# Substitutions in a minibinder against a PAS domain-containing protein from Nisaea

Target, a PAS domain-containing protein from Nisaea (possibly a single domain of it): MEGDASAGRLEEIVPPIEDRIERLIAYWRSKKSAGGLPGRRDIDPTEIPDLLPHIGLIDVLEGGQAFRYRLLGTHLNNIFGEDFTGKDVGEIKLGDYGAFLLDLYRSVLTATSPVVSDSVFEFRDKNFLKVRRVLFPLAADGRTVDMILFINVFRSRYEEEVEPRKAGEPRGPMFDQTLISSGRELWRRHV

Starting binder, 63 residues: MTELERIYREARDAIYRFLLDYYRDDPDYPFEDEAELKRFVRRQARKIVRRFPSYRPVLRDLL

Co-folded model of the target and the binder:
Amino acid sequence: MEGDASAGRLEEIVPPIEDRIERLIAYWRSKKSAGGLPGRRDIDPTEIPDLLPHIGLIDVLEGGQAFRYRLLGTHLNNIFGEDFTGKDVGEIKLGDYGAFLLDLYRSVLTATSPVVSDSVFEFRDKNFLKVRRVLFPLAADGRTVDMILFINVFRSRYEEEVEPRKAGEPRGPMFDQTLISSGRELWRRHV
Amino acid sequence: MTELERIYREARDAIYRFLLDYYRDDPDYPFEDEAELKRFVRRQARKIVRRFPSYRPVLRDLL
């Protein structure tokens, strides 16, 4: 029986948002050894140059009592409206959103796999955004998380179709839901 | 400035700054000098721009 015409679909001009996440997950897993978590030295940013604008690094300080942004890709800085490199999360005046971020970052300290979190983005005047965060534990000794690698993917909280949908295409990313809660996080899971 | 030129320059600058900050004072720094780093970064930015339908004319002008 002859194959479906869907095999001839034109290649997407712009990669799906989730492609960056899938590539970083596969990359991180490729650096994980049987002996434990990858460390910072196992991450070679020259191997993932197109991801660098979208990723960041967080230093875990004082055994998880504080978190400091070590390095932020420029796309993150553009969305944040400021470069927080060198600043502790507690120094950034984010109110209850800061407490959410601290809780999320602390959850990575006991993770053995990446943590995914979908939430409302509440930096300054960017309340119209949703964000999927994927956070990767890094441990120089393979066990004690001392750094977090992360990637953010942002979408408007209000869906706007930029391109017409083709028959059979899936709906957009999982950011379709409006967040409703006293908390700002839709869900969190390990992958 | 065209959209592709903007994408190229943004990608170039983003990769360059990330690599500089990541490897600051790092003995594992993989580049012999800043010129090698810049060549690598320009090459990667060109790869990113080539994903767009009109990339060839823009890349020629930027090279």

The site on the target centres on a helical stretch that carries Pro45, Thr46, Pro49, Leu52 and Pro53. These join the strand residues Ile55, Leu57 and Leu71 in a largely nonpolar surface. Around it lie Arg40, Arg41 and Arg70, the acidic Asp44, Glu47 and Asp50, and a helix near the N terminus bearing Leu10, Glu12 and Ile13. The starting binder lays its first helix across this surface, with further contacts from its second helix and loops.

All structures and outcomes here are computed predictions, with no affinity measurements behind them. Each mutant is made from the running best, initially the starting binder, and is compared with it.

## 1. Position 18

Leucine in place of the binder's Phe18 is predicted to destabilize the complex severely. In the starting design this ring projects from the first helix and lies against the target's Pro45, Leu52, Ile55, Leu71 and Gly73. The mutant cannot be placed on the target with confidence, so there are no new contacts to interpret. Leucine is just as nonpolar but smaller, and it probably cannot fill the space that the ring occupies. Phe18 stays.

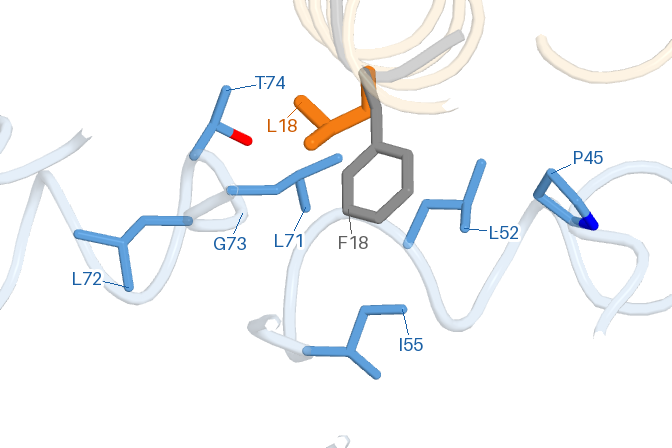
Leucine in place of binder Phe18, with the old side chain gray, the new one orange, and target residues including Pro45, Leu52, Ile55 and Leu71 blue. Throughout, dashed lines are the polar contacts of just the one model drawn; the text goes by what most predictions agree on, which may be fewer bonds.

## 2. Position 28

With asparagine in place of the binder's Asp28, expected affinity is essentially unchanged. The aspartate, in the loop after the first helix, forms a salt bridge with the target's Arg41, whereas the neutral amide only grazes that arginine. Ion pairs exposed to water often contribute little, which may be the case here. The starting design remains the running best.

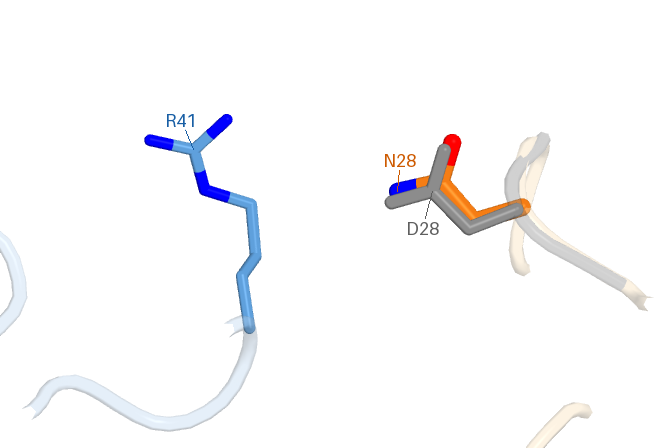
Asparagine in place of binder Asp28, beside target Arg41.

## 3. Positions 18 and 40

This mutant combines leucine in place of the binder's Phe18 with tyrosine in place of its Phe40, and is expected to reduce affinity sharply. The binder shifts, and of the ring's former partners on the target, Leu18 keeps only Leu52. On the second helix, Tyr40 scarcely reaches the target's Thr46, against which the phenylalanine rested. Since Leu18 alone is already very damaging in the predictions, it could account for the result, leaving the tyrosine's effect unknown. Neither substitution is kept.

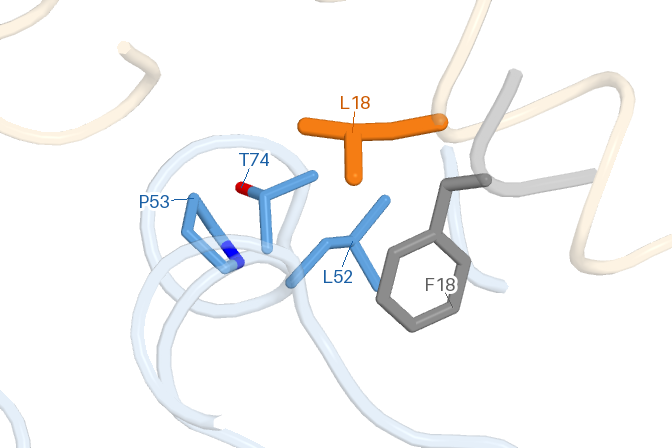
Leucine in place of binder Phe18, with the earlier binder superimposed on the new pose and target Leu52, Pro53 and Thr74 drawn.

## 4. Positions 22 and 55

Tryptophan in place of the binder's Tyr22, together with phenylalanine in place of its Tyr55, is predicted to stabilize the complex. Tyr22, on the first helix, hydrogen-bonds to the backbone of the target's Arg40 and Ile43. The indole gives up those bonds but keeps the main-chain bond to Arg40, still packs against Arg40, Pro45, Leu57 and Leu71, and now lies against Ile43 too.

On the third helix, Tyr55 has no consistent partner, whereas Phe55 settles against the target's Ile13, Pro49 and Asp50. Without a hydroxyl to satisfy, the ring may be easier to bury. The pose shifts, bringing the binder's Ile7 and Tyr8 onto the target's Leu10 and Ile13, while binder Phe18 and Leu19 lose touch with target Pro45. The credit cannot be divided between the substitutions, and both pass into the new running best.

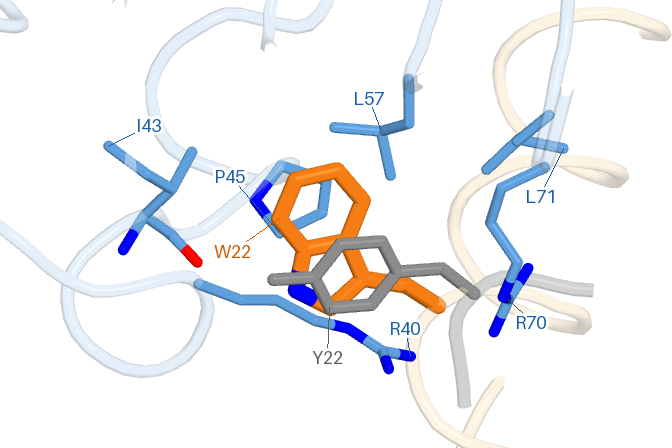
Tryptophan in place of binder Tyr22, among target Arg40, Ile43, Pro45, Leu57, Arg70 and Leu71.

## 5. Position 21

Asparagine in place of the binder's Asp21 is expected to enhance affinity. This first-helix residue packs against the target's Leu71 in both forms, though its main-chain hydrogen bond to the target's Arg70 disappears. Elsewhere, the binder's Phe18 and Leu19 regain target Pro45, binder Arg51 gains a hydrogen bond to target Thr46, and binder Glu10 lets go of target Thr74 and His75. A plausible reading is that a neutral side chain is cheaper than a carboxylate to hold against a leucine. The mutant becomes the running best.

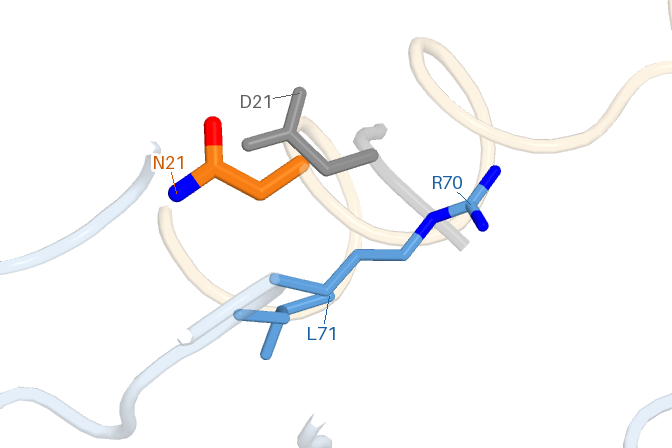
Asparagine in place of binder Asp21, next to target Arg70 and Leu71.

## 6. Position 21

Putting leucine in place of the binder's Asn21 leaves the predicted stability of the complex about where it is. Both side chains rest on the target's Leu71. The binder's Arg17 gains a salt bridge to target Asp83, while binder Asp25 loses its bridges to target Arg40 and Arg70. That leucine matches asparagine suggests that the absence of charge matters more here than extra hydrophobicity. Asn21 is retained.

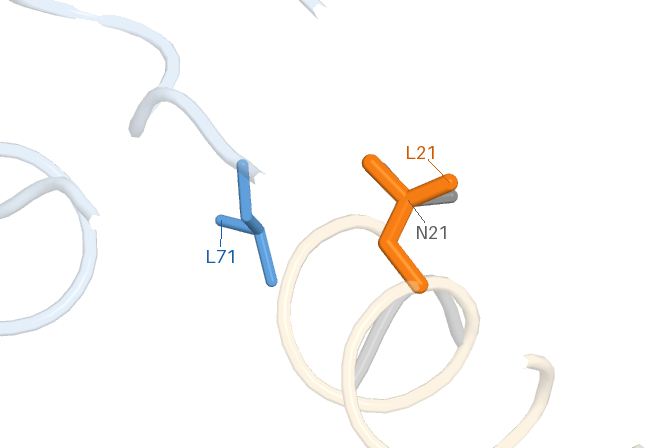
Leucine in place of binder Asn21, against target Leu71.

## 7. Positions 25 and 54

No appreciable change in affinity is expected from asparagine in place of the binder's Asp25 paired with tyrosine in place of its Ser54. At the end of the first helix, Asn25 trades the salt bridges with the target's Arg40 and Arg70 for a main-chain hydrogen bond to Arg70. On the third helix, Tyr54 loses the serine's hydrogen bond to the target's Glu12 but spreads over Arg9, Glu12 and Ile13. Added packing may offset lost polar contacts, or neither may matter much. The pair is not carried forward.

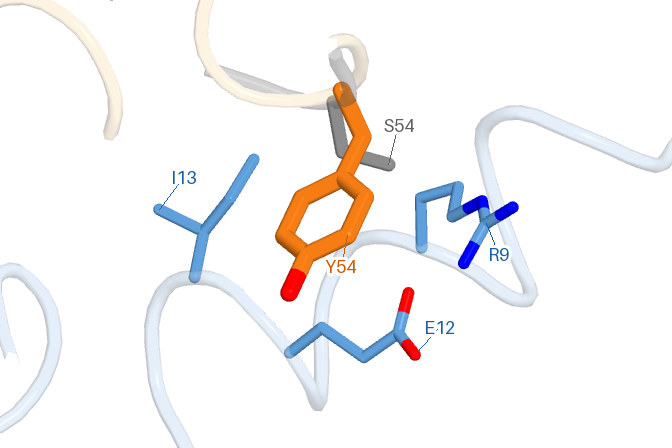
Tyrosine in place of binder Ser54, with target Arg9, Glu12 and Ile13.

## 8. Position 17

Histidine in place of the binder's Arg17 is predicted to destabilize the complex strongly. The arginine lies against the target's Thr74 from the first helix, and histidine keeps that contact while adding a hydrogen bond to the backbone of target Leu72. However, the pose shifts, separating binder Tyr8 from target Ile13 and binder Asp25 from target Arg40. The local contacts do not explain so large a loss, though the arginine's reach or charge may help to seat the helix. Arg17 stays.

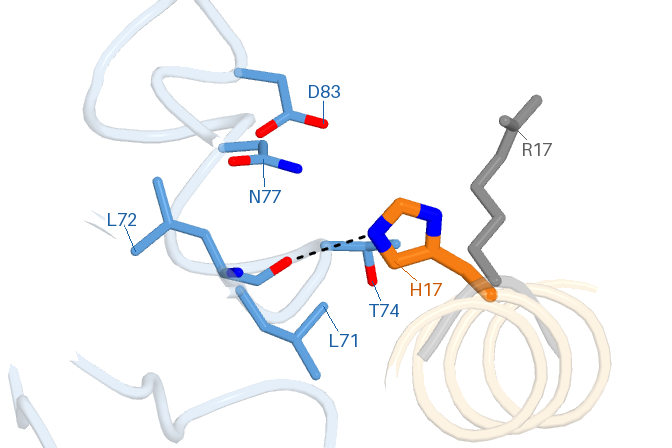
Histidine in place of binder Arg17, near target Leu71, Leu72, Thr74, Asn77 and Asp83.

## 9. Positions 15 and 18

Here the binder has leucine in place of Ile15 and proline in place of Phe18, a combination expected to reduce affinity greatly. Position 15, on the first helix, moves from the target's Leu52 to Pro53. Pro18 touches Leu52 alone, abandoning the target's Pro45, Ile55 and Leu71. Proline also lacks the amide hydrogen needed in the middle of a helix. It is the likelier culprit, but Leu15 is not tested separately, and both are discarded.

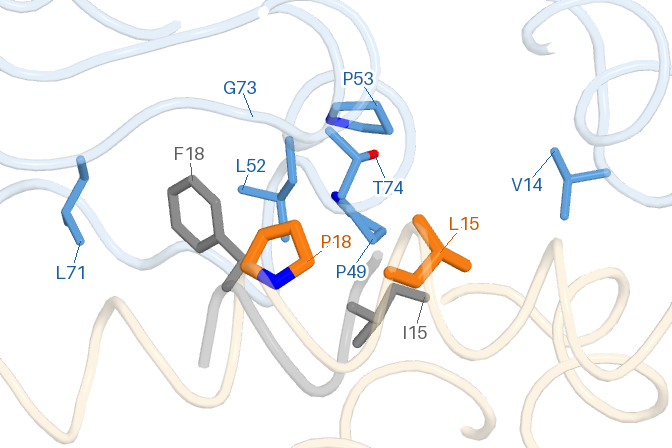
Leucine in place of binder Ile15 and proline in place of Phe18, with target residues including Pro49, Leu52, Pro53 and Leu71.

## 10. Position 28

Alanine in place of the binder's Asp28 has a negligible effect on predicted stability. The salt bridge to the target's Arg41 goes, and the methyl group finds no lasting partner. As with asparagine, this loop position appears to manage without its charge. The running best is unchanged.

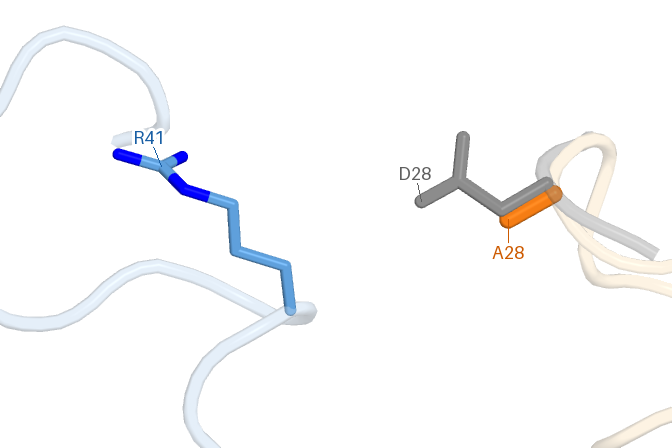
Alanine in place of binder Asp28, shown with target Arg41.

## 11. Position 52

Expected affinity holds level with tyrosine in place of the binder's Phe52. Either ring, in the loop between the second and third helices, packs against the target's Glu47 and Pro49. Tyrosine adds hydrogen bonds to the target's Arg23 and the backbone of Glu47, while the neighbouring binder Arg51 loses its salt bridge to Glu47. The new bonds may simply repay that loss and the cost of taking a hydroxyl out of water. Phe52 is kept.

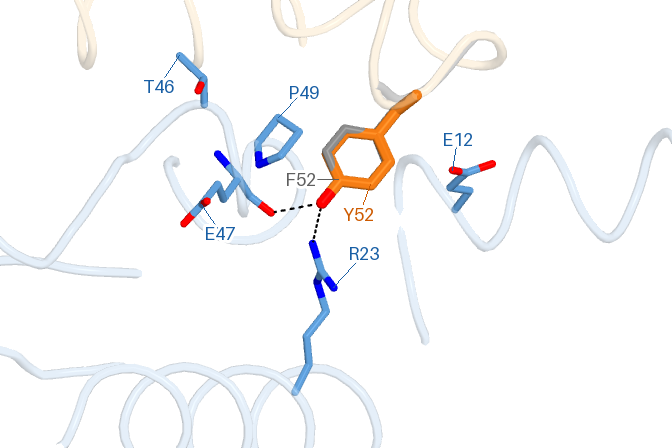
Tyrosine in place of binder Phe52, with target Glu12, Arg23, Thr46, Glu47 and Pro49.

## 12. Position 26

Glutamate in place of the binder's Asp26 is predicted neither to stabilize nor to destabilize the complex. In the running best this loop residue only brushes the target's Arg40, and the longer side chain does no more. The hydrogen bond from binder Arg51 to target Thr46 drops out with no evident penalty. The substitution is not adopted.

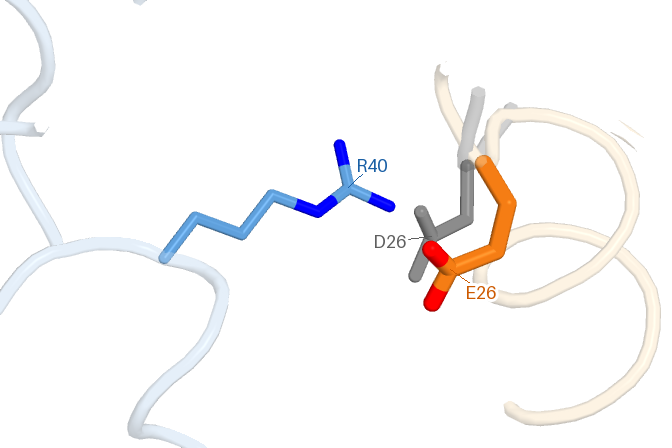
Glutamate in place of binder Asp26, near target Arg40.

## 13. Position 14

A mutant with phenylalanine in place of the binder's Ala14 is expected to reduce affinity. The alanine sits on the first helix against the target's Pro53 and Thr74. The ring keeps these contacts and reaches the target's Leu52 and Gly73, but the binder's Ile15 comes away from Leu52. The helix probably runs too close to the target here for a bulky group to fit without displacing its neighbours. Ala14 remains.

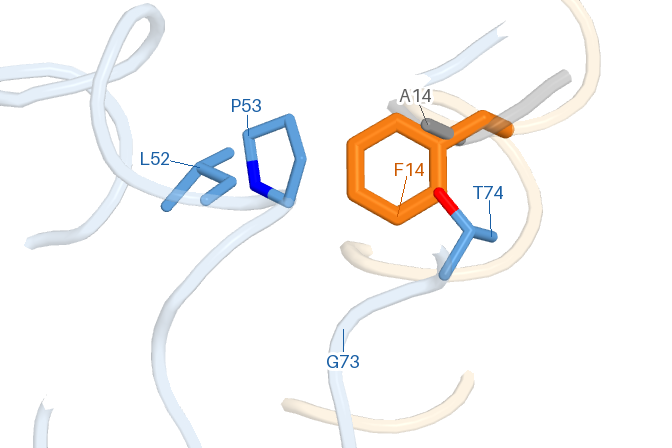
Phenylalanine in place of binder Ala14, facing target Leu52, Pro53, Gly73 and Thr74.

## 14. Position 55

A large destabilization of the complex is predicted for isoleucine in place of the binder's Phe55. The ring lies against the target's Glu12, Ile13, Pro49 and Asp50, whereas isoleucine holds no consistent contact. The pose shifts, and binder Ile15 loses target Leu52 while binder Asp25 loses its salt bridges. The shorter, branched side chain seems unable to span the gap between these parts of the target. Given the earlier behaviour of tyrosine, the position appears to need both the ring's reach and a nonpolar tip. Phe55 stays.

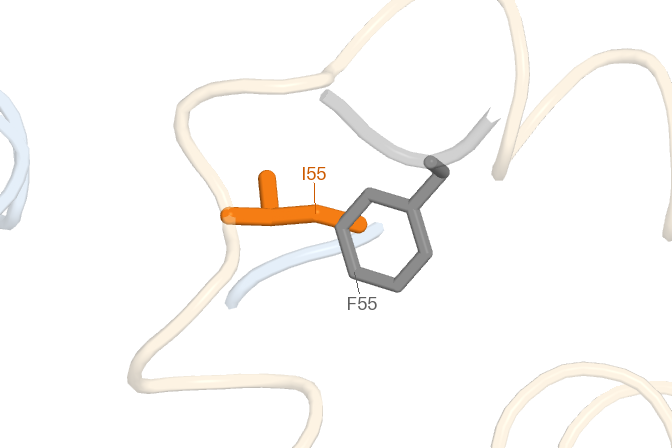
Isoleucine in place of binder Phe55, with the earlier binder superimposed on the new pose and no target residues drawn.

## 15. Position 28

Glycine in place of the binder's Asp28 makes no real difference to expected affinity. Again the salt bridge with the target's Arg41 is lost, and nothing replaces it locally. The tolerance of asparagine, alanine and glycine argues that this side chain contributes little. The running best stands.

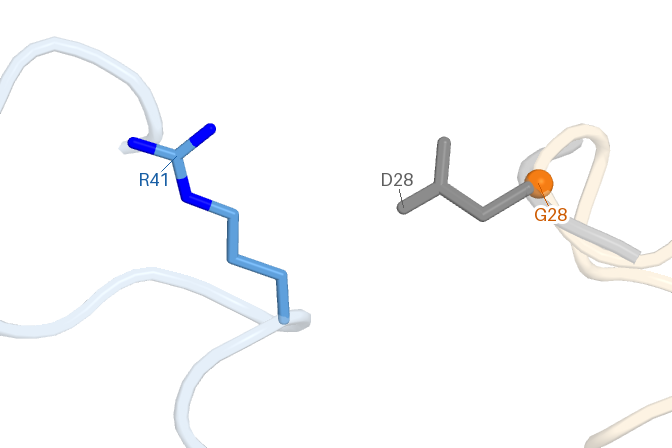
Glycine in place of binder Asp28, shown with target Arg41.

## 16. Position 8

The complex is predicted to be about equally stable with phenylalanine in place of the binder's Tyr8. Both rings, early in the first helix, rest on the target's Ile13, so the hydroxyl appears dispensable. Tyr8 is retained.

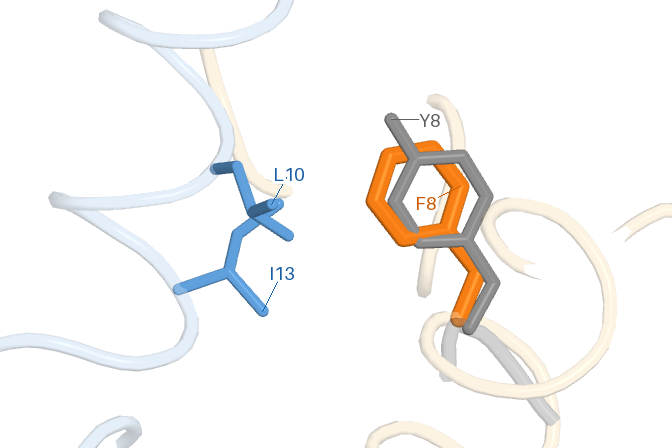
Phenylalanine in place of binder Tyr8, beside target Leu10 and Ile13.

## 17. Positions 18 and 51

Isoleucine in place of the binder's Phe18, with methionine in place of its Arg51, is expected to reduce affinity drastically. Like leucine and proline before it, Ile18 reaches only the target's Leu52. At the end of the second helix, Met51 packs against the target's Pro49 but cannot reproduce the arginine's salt bridges to Asp44 and Glu47 or its hydrogen bond to Thr46. The pose shifts, lifting binder Ala14 off target Pro53 and Thr74. Loss of the ring may be explanation enough, so the cost of Met51 is uncertain. Neither is carried forward.

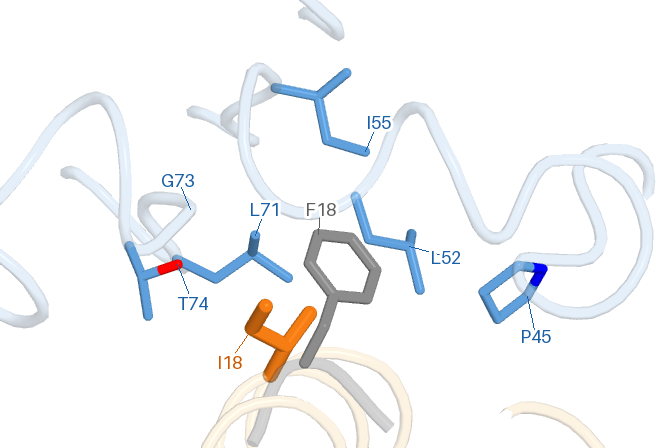
Isoleucine in place of binder Phe18, with target Pro45, Leu52, Ile55, Leu71, Gly73 and Thr74.

## 18. Positions 44 and 52

With methionine in place of the binder's Gln44 and histidine in place of its Phe52, predicted stability is much the same. Met44, on the second helix, lies against the target's Thr46 as the glutamine does. His52 keeps the target's Pro49 but not Glu47, and binder Arg51 loses its hydrogen bond to Thr46. Both positions seem tolerant, although opposing effects could be cancelling. The running best is again unchanged.

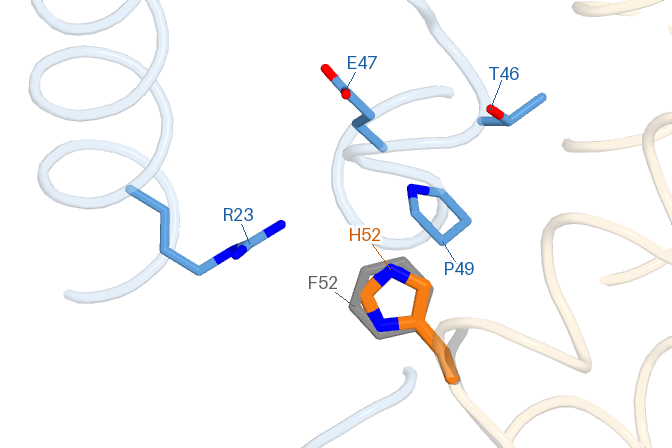
Histidine in place of binder Phe52, near target Arg23, Thr46, Glu47 and Pro49.

## The final design and what the target wants

The best design overall is mutant 5, with asparagine in place of Asp21, tryptophan in place of Tyr22 and phenylalanine in place of Tyr55. Its interface is modelled with confidence, and together the substitutions are expected to enhance affinity greatly over the starting binder.

Final binder: MTELERIYREARDAIYRFLLNWYRDDPDYPFEDEAELKRFVRRQARKIVRRFPSFRPVLRDLL

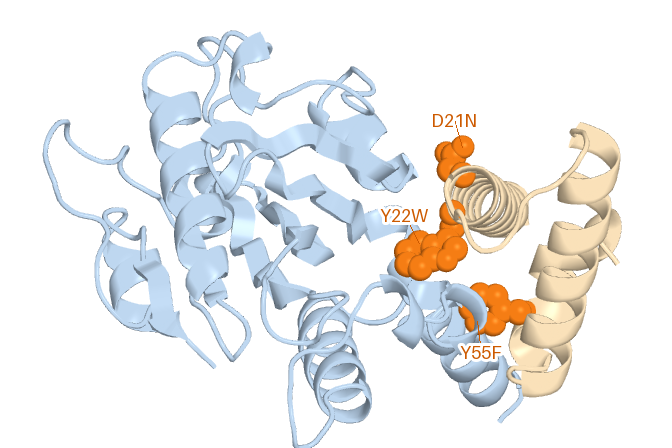
The whole final complex, with the target pale blue, the binder pale orange, and side chains that differ from the start as orange spheres.

The predictions favor an interface carried by aromatic side chains. The binder needs phenylalanine at 18, against the target's Pro45, Leu52, Ile55 and Leu71, and at 55, between the target's Ile13 and Pro49. Tryptophan at binder position 22 suits the surface from target Arg40 to Leu71, though its benefit is seen only alongside Phe55. Around these rings, the predictions favor a small residue at binder position 14, arginine over histidine at 17, and an uncharged side chain at 21.

The periphery is more forgiving. Binder positions 8, 26, 28 and 52 accept the alternatives tried, as do 25, 44 and 54 within paired substitutions, and extra hydrogen bonds at 52 bring no predicted gain. What the predictions warn against is replacing the ring at 18 or 55 with a smaller aliphatic side chain, adding bulk at 14, putting histidine at 17, or returning a carboxylate to 21 beside the target's Leu71.